# Nanobody edits against a VCBS domain-containing protein

The target was a VCBS domain-containing protein from Gammaproteobacteria: MTVTITGSDDKAVVTPSKEGDDAGAVQEDVTTVATGKLDVVDPDAGEAVFQVQSNVADGNYGHFSIDANGNWTYTLNNEHEDVQALDSQSEPVKRVITVTTADGTTHDVTVTITGSDD

The starting nanobody, numbered sequentially along its chain: EVQLQASGGGLVQAGGSLRLSCAASGRTFDNQNMAWFRQAPGKEREFVTAIVGILGVTSYTDSVKGRFTISRDNAKNTVYLEMNSLKPEDTAVYYCATLKPWHRYITLRPEEYDYWGQGTQVTVSS

In silico complex, binder last:
């Protein structure tokens, strides 16, 4: 007799370490790096980590990094033409970066990019 | 209270190298964002480079990319700026600065930084 068990109710829970730590704001020629911290709780203690991303391109706008402990950084490609084209009358550009825990649970980091008049 | 001490400045010929240090004391930040700024005579302080967060991601102003390298030794609470291929336009007083730990960003605006070191003079002669 074969018994197959599928599914799991013990998914990881991801929360920002403090309010707003799953969001960042950068501004062309003003604020070029945003950081934050995500926490993860997993009933399977060896899986309470994030899948690492190292300097992963976010289109032409920037690069994203996250370590296994949930420390993340977004760096704006400030000199890129798509970024430099933004000014104070441009709508903010919203970037959504999905991070994934070891057990496959996802969470979004939202980065808002605003322009400046120069 | 954080105290920053920049050192390592001096006089060097164009094309030469210098290594600056910025030692932090008073307390350790969980998320150590350290930036270098410089101020040439008669000019505003300008952003040079930063090392950001626990990941140690680096950011450089265009005029120093490929010539300057920022690094960090967390055990010594010290940030280094290795300056190579120096040019006369690099002549300035160099300052290190950091933000309070709850500020989750790096900015090019010197007025946004909470703590500043004493400057160290770098002079590059032609």
């Amino acid at each position: 007799m074969t018994v197959t068990i599928t599914g799991s109710d013990d998914k990881a829970v991801v929360t920002p370490s403090k309010e707003g730590d799953d969001a960042g704001a950068v501004q062309e020629d003003v604020t070029t790096v945003a950081t934050g911290k995500l926490d993860v709780v997993d009933p399977d203690a060896g899986e309470a980590v994030f899948q690492v991303q190292s300097n992963v391109a976010d289109g032409n706008y920037g690069h994203f990094s996250i370590d296994a402990n949930g420390n993340w950084t977004y760096t704006l490609n400030n000199e890129h033409e798509d970024v430099q084209a933004l000014d104070s009358q441009s709508e903010p550009v919203k970037r959504v970066i999905t991070v994934t825990t070891a057990d496959g649970t996802t969470h979004d980091v939202t980065v808002t990019i605003t322009g400046s008049d120069d | 209270e954080v105290q920053l001490q920049a050192s390592g400045g001096g006089l060097v010929q164009a094309g030469g190298s210098l290594r600056l240090s910025c030692a932090a004391s008073g307390r350790t930040f969980d998320n150590q964002n350290m930036a270098w700024f410089r101020q040439a005579p008669g000019k505003e302080r300008e952003f040079v480079t930063a090392i950001v967060g626990i990941l140690g991601v680096t950011s450089y102003t265009d005029s120093v990319k490929g010539r300057f390298t920022i690094s960090r030794d967390n055990a010594k609470n010290t940030v280094y700026l290795e300056m190579n291929s120096l040019k006369p336009e690099d002549t300035a007083v160099y300052y290190c600065a950091t933000l309070k730990p709850w500020h989750r960003y790096i900015t090019l605006r010197p007025e946004e930084y909470d703590y500043w070191g004493q400057g160290t003079q770098v002079t590059v002669s032609s």

All structures were computed rather than measured, and every binding outcome is a prediction drawn from a modelled interface.

## CDR2 and a CDR3 histidine

The first design had isoleucine in place of Val57 in CDR2 and asparagine in place of His103 in CDR3. Val57 had rested against the target's Thr73, while His103 had no steady contact. Next to the starting nanobody, this variant was predicted to bind far worse. It had no reliable placement on the target, and neither edit could be singled out.

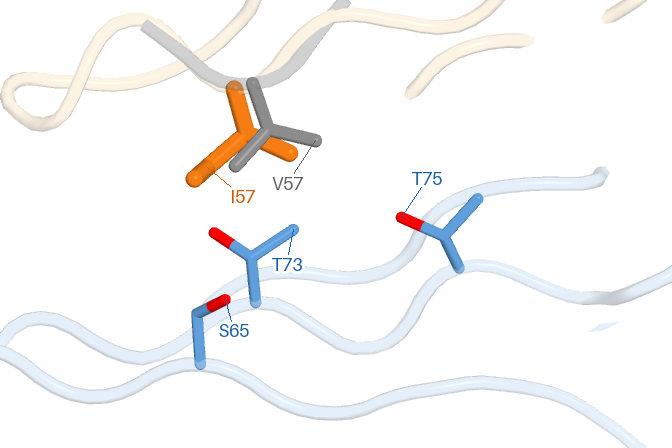
Isoleucine (orange) in place of Val57 (gray), with target Ser65, Thr73 and Thr75 in blue. Throughout, dashed lines are the polar contacts of just the one model drawn; the text counts only contacts that most of the models share.

Next came aspartate in place of Leu55, which had packed against the target's Ser65, Asp67, Asn71 and Trp72. The modelled variant associated far less readily than the starting nanobody, with no dependable pose. Losing leucine's packing while putting a negative charge near Asp67 was a plausible cause.

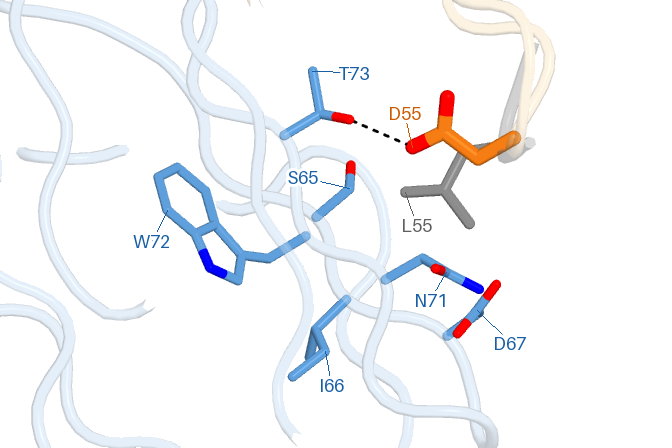
Aspartate in place of Leu55, with target Ser65, Asp67, Asn71 and Trp72.

## CDR3 along the target strand, and CDR2 position 55

With isoleucine in place of Thr107, the edit fell on a residue that had hydrogen-bonded to the backbone of the target's Val30. Predicted binding improved, making this the best design so far.

Ile107 only grazed target Val30 and Thr31, but the binder's Arg104 gained hydrogen bonds to the target backbone at Ala23 and Thr35, as did Tyr105 at Ala25. CDR2 lost packing against target Val33, Ser65 and Trp72. The benefit may have been indirect, with CDR3 settling more snugly.

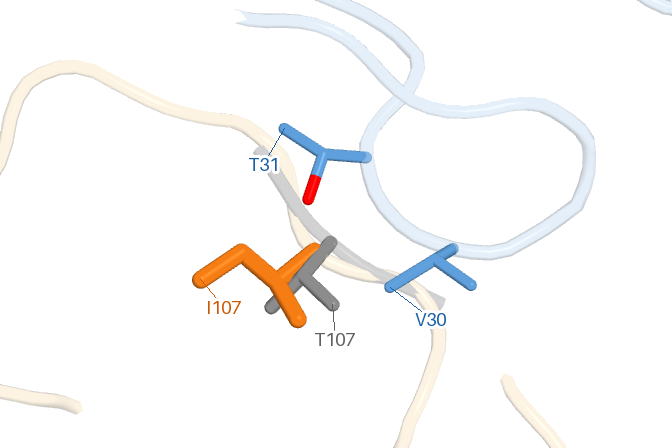
Isoleucine in place of Thr107, with target Val30 and Thr31.

The next design kept Ile107 and added isoleucine in place of Leu55 and leucine in place of Tyr105. Leu55 had touched the target's Asn71. Tyr105 had lain against target Ala25, Thr31 and Ala34 and hydrogen-bonded to Ala25's backbone. Against the best design so far, expected binding was far worse, and no convincing complex emerged. Leucine cannot make that side-chain bond, though the altered branching at 55 could also have mattered.

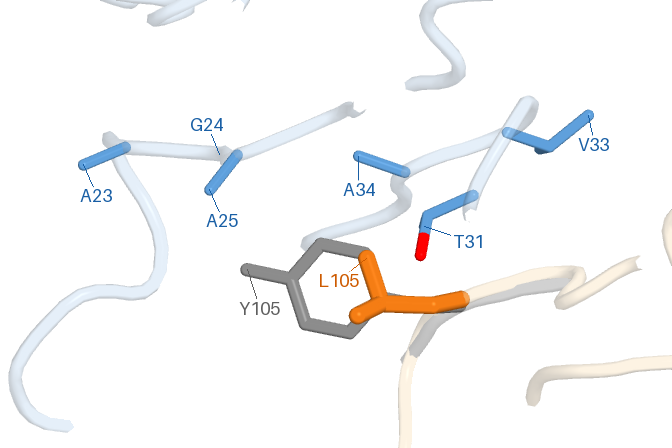
Leucine in place of Tyr105, with target Ala25, Thr31 and Ala34.

Phenylalanine in place of Leu108 changed a residue that had packed against target Asp29, Val30 and Thr32 and paired its backbone with Val30. The variant was predicted to associate far less readily, and its pose was uncertain. A rigid ring may not have fitted where the backbones ran so close.

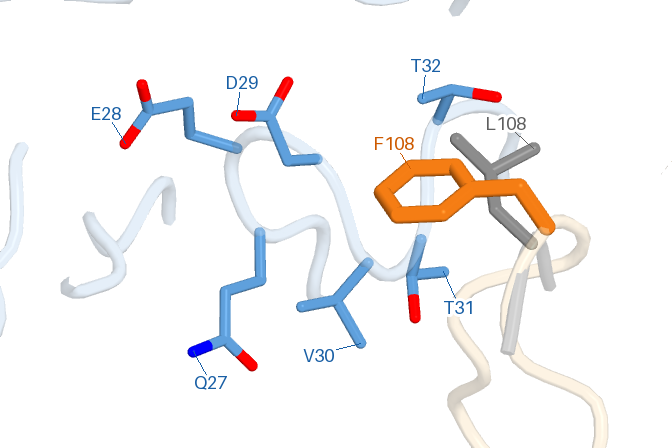
Phenylalanine in place of Leu108, overlaid on the earlier pose, with target Asp29, Val30 and Thr32.

Then came lysine in place of Ile106, which had made backbone hydrogen bonds with target Thr32 and Val33 and packed against Val33. Computed binding fell sharply, leaving no trustworthy pose. Isoleucine is compact, nonpolar and favors strand geometry, so a long, charged side chain was probably a poor substitute.

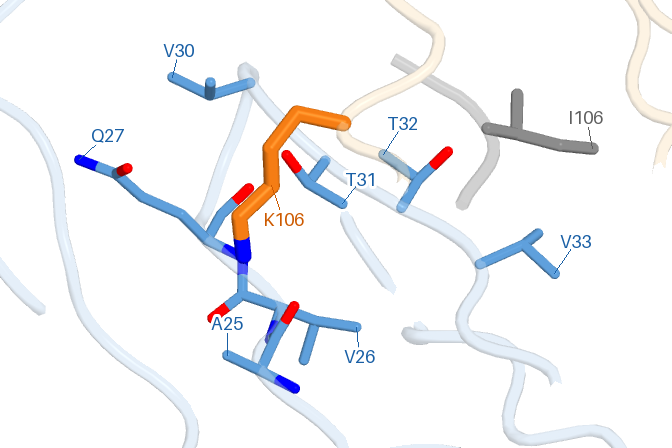
Lysine in place of Ile106, overlaid on the earlier pose, with target Thr32 and Val33.

## The flanks of the CDR3 contact

Glutamate in place of Arg109 reversed the charge of a residue that had leaned on the target's Val30. Beside the best design so far, this variant was predicted to bind worse. Glu109 only brushed target Asp29 and Val30, while the binder's Asp62 came to rest against target Glu79. Thinner packing and like charges in proximity could both have contributed.

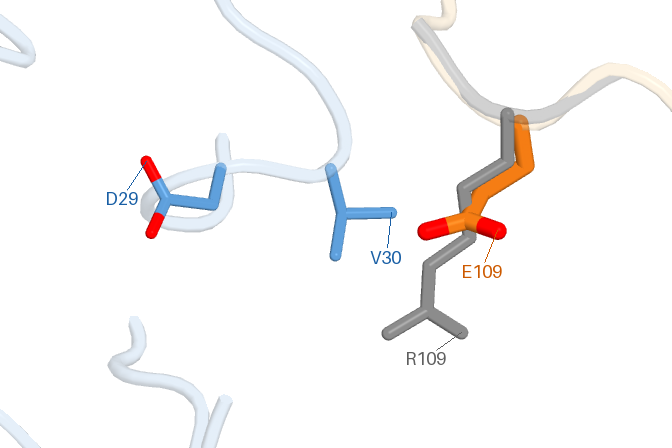
Glutamate in place of Arg109, with target Asp29 and Val30.

Another design combined leucine in place of Ile54 with aspartate in place of Trp102. The old residues had made only glancing contact with target Asn71 and Lys18, respectively. The modelled variant associated more readily and became the best design so far, so both edits were carried forward with Ile107.

Leu54 still scarcely reached Asn71, whereas Asp102 formed a salt bridge with Lys18. That charge pair was an appealing explanation, but the edits were not separated.

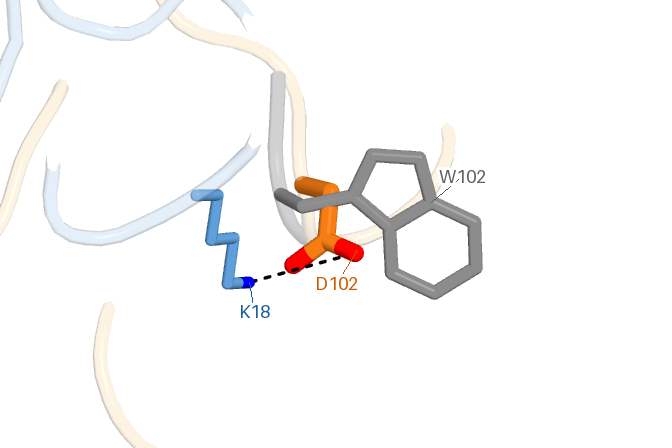
Aspartate in place of Trp102, with target Lys18.

Alanine in place of Tyr105 came together with tyrosine in place of Arg109. Tyr105 had covered target Ala25, Thr31 and Ala34, and Arg109 had touched target Val30. Predicted binding dropped steeply, without a credible pose. Alanine offered neither ring nor hydroxyl, although the edit at 109 may have shared the blame.

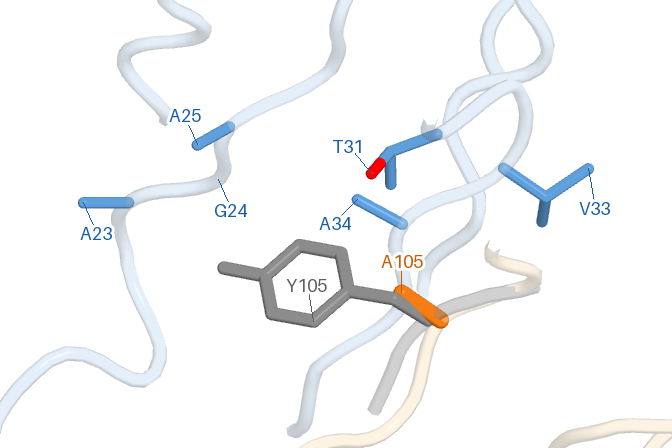
Alanine in place of Tyr105, with target Ala25, Thr31 and Ala34.

Next were aspartate in place of Ser59 and serine in place of Arg104. Ser59 had just reached the target's Thr32. Arg104 had formed a salt bridge with target Asp21 and hydrogen bonds to the backbone of Gly20, Ala23 and Thr35. Compared with the best design so far, expected binding was far worse, and the placement was unreliable. Serine lacked the reach and charge for that network, but Asp59 also added negative charge near an acidic target.

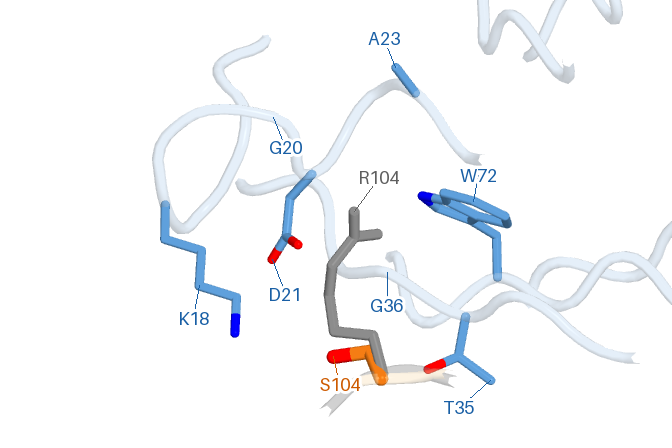
Serine in place of Arg104, with target Gly20, Asp21, Ala23 and Thr35.

## Position 54 and the core of CDR3

One design restored isoleucine in place of Leu54 and put glycine in place of Tyr105. Leu54 had skimmed target Asn71, while Tyr105 had held its patch around target Ala25. The variant was predicted to associate far less readily and found no convincing pose. Earlier designs had accommodated Ile54, so suspicion leaned toward glycine, which removes the side chain and loosens the backbone.

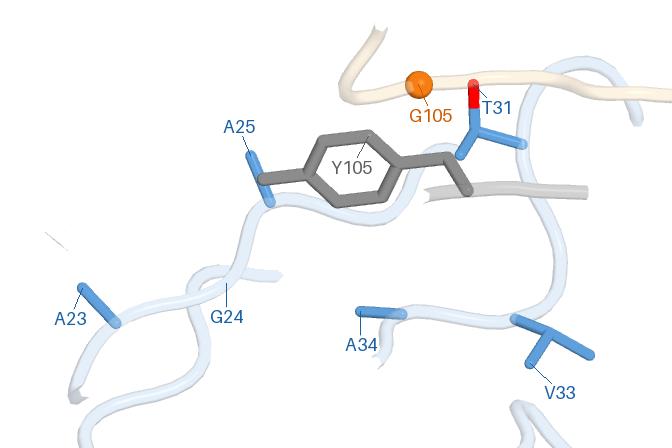
Glycine in place of Tyr105, overlaid on the earlier pose, with target Ala25, Thr31 and Ala34.

Isoleucine in place of Leu54 was also paired with tyrosine in place of Leu108. The former leucine had grazed target Asn71, and the latter had sat against target Asp29, Val30 and Thr32. Computed binding worsened greatly, with no dependable complex. Crowding by the ring was plausible, though this design could not separate the edits.

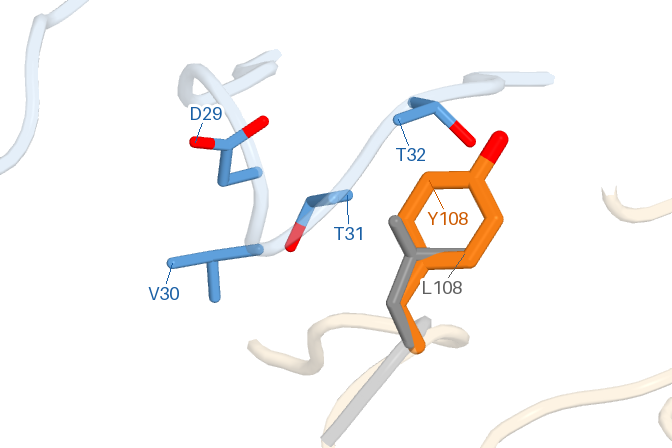
Tyrosine in place of Leu108, overlaid on the earlier pose, with target Asp29, Val30 and Thr32.

Phenylalanine in place of Ile106 kept a nonpolar residue in the backbone pairing with target Thr32 and Val33. Next to the best design so far, it was predicted to bind far worse. Yet Phe106 retained the backbone bonds and Val33 packing, and CDR2 gained contact with target Val33, Ser65 and Asn71. The contacts did not explain the loss.

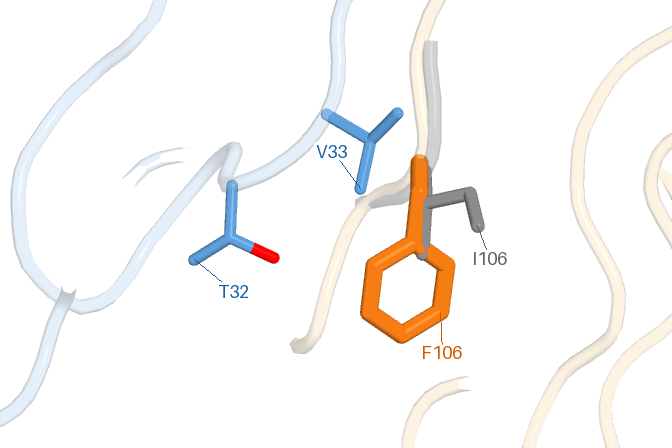
Phenylalanine in place of Ile106, with target Thr32 and Val33.

Threonine in place of Leu54 and asparagine in place of Tyr105 introduced small polar residues where the originals had met target Asn71 and the Ala25 patch. The modelled variant associated far less readily.

Thr54 packed against Asn71, but Asn105 kept only target Thr31. The binder's Asp102 lost its salt bridge, and Arg104 lost its bond to target Gly20 and its packing on Asp21, ending up near the like-charged Lys18. This suggested that the tyrosine helped position its neighbors, although Thr54 could have contributed.

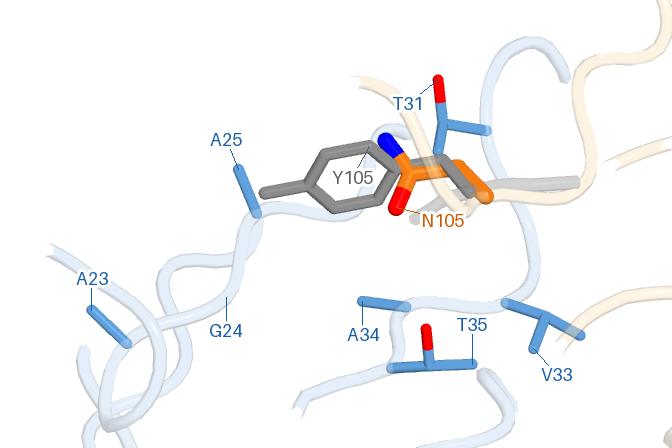
Asparagine in place of Tyr105, with target Ala25, Thr31 and Ala34.

## Positions 106 to 108 on the strand edge

Tyrosine in place of Leu108 was then tried alone, at the contact with target Asp29, Val30 and Thr32. Predicted binding fell sharply, and the pose was uncertain. This edit therefore sufficed without Ile54 and, like phenylalanine, suggested little room for an aromatic ring.

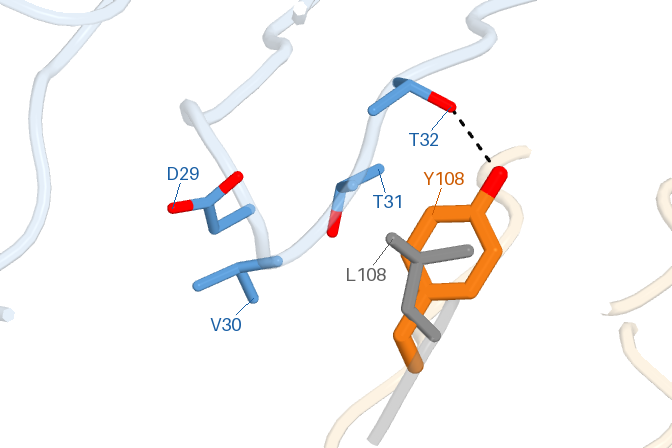
Tyrosine in place of Leu108, with target Asp29, Val30 and Thr32.

Tyrosine in place of Ile106 again altered the residue paired with target Thr32 and Val33. Relative to the best design so far, expected binding was far worse, with no reliable placement. Together with lysine and phenylalanine, this pointed to a need for isoleucine's compact, branched shape rather than nonpolar bulk alone.

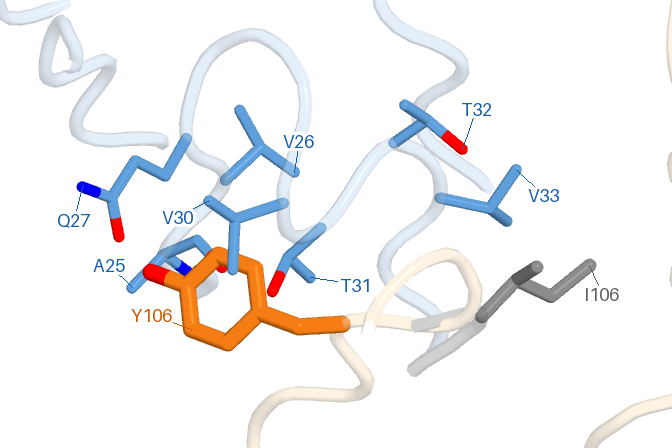
Tyrosine in place of Ile106, overlaid on the earlier pose, with target Thr32 and Val33.

Threonine in place of Ile107 restored the starting residue where isoleucine had lightly touched target Val30 and Thr31. The variant was predicted to associate far less readily.

The hydrogen bond to Val30's backbone returned and CDR2 gained packing. However, the binder's Asp102 lost target Lys18, and Arg104 lost its bonds to target Gly20 and Ala23. Isoleucine seemed to matter through how it seated the loop, outweighing threonine's local hydrogen bond.

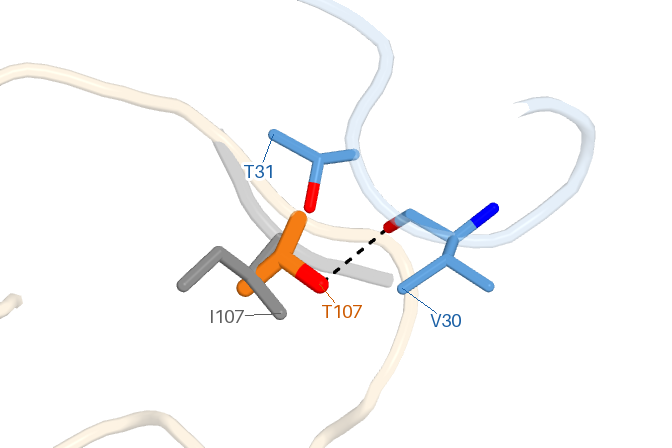
Threonine in place of Ile107, with target Val30 and Thr31.

## The whole interface

The best design overall carried Leu54, Asp102 and Ile107. It was predicted to bind far better than the starting nanobody, with moderate confidence in the modelled interface.

Its sequence was: EVQLQASGGGLVQAGGSLRLSCAASGRTFDNQNMAWFRQAPGKEREFVTAIVGLLGVTSYTDSVKGRFTISRDNAKNTVYLEMNSLKPEDTAVYYCATLKPDHRYIILRPEEYDYWGQGTQVTVSS

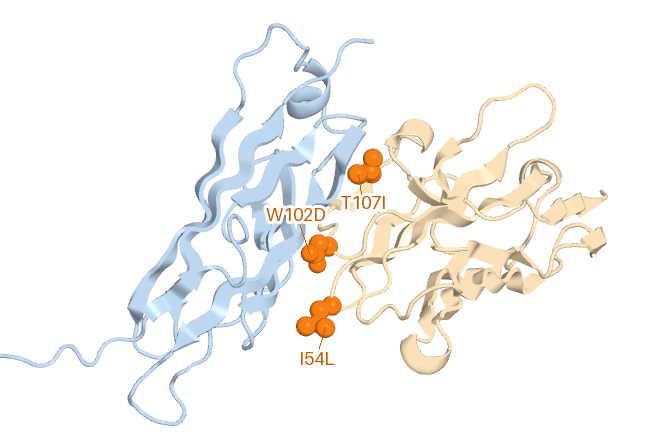
The final complex, with the target pale blue, the binder pale orange and the changed side chains as orange spheres.

The predictions favored a CDR3 that paired backbones with the target strand around Val30 to Val33, using aliphatic side chains at Ile106, Ile107 and Leu108. Arg104 supplied a long, positive side chain for target Asp21 and nearby backbone, and Tyr105 supplied a ring and hydroxyl for the Ala25 patch. Asp102 complemented target Lys18. Support for these three residues came only from combined edits. Arg109 packed against target Val30, while CDR2's Leu55 and Val57 made nonpolar contact with target Asn71 and Thr73.

The predictions argued against aromatic rings at 106 or 108, lysine at 106, threonine at 107 and acidic residues at 55 or 109. Every design that replaced Arg104 or Tyr105 also fared far worse in the models, so those residues looked safest left alone.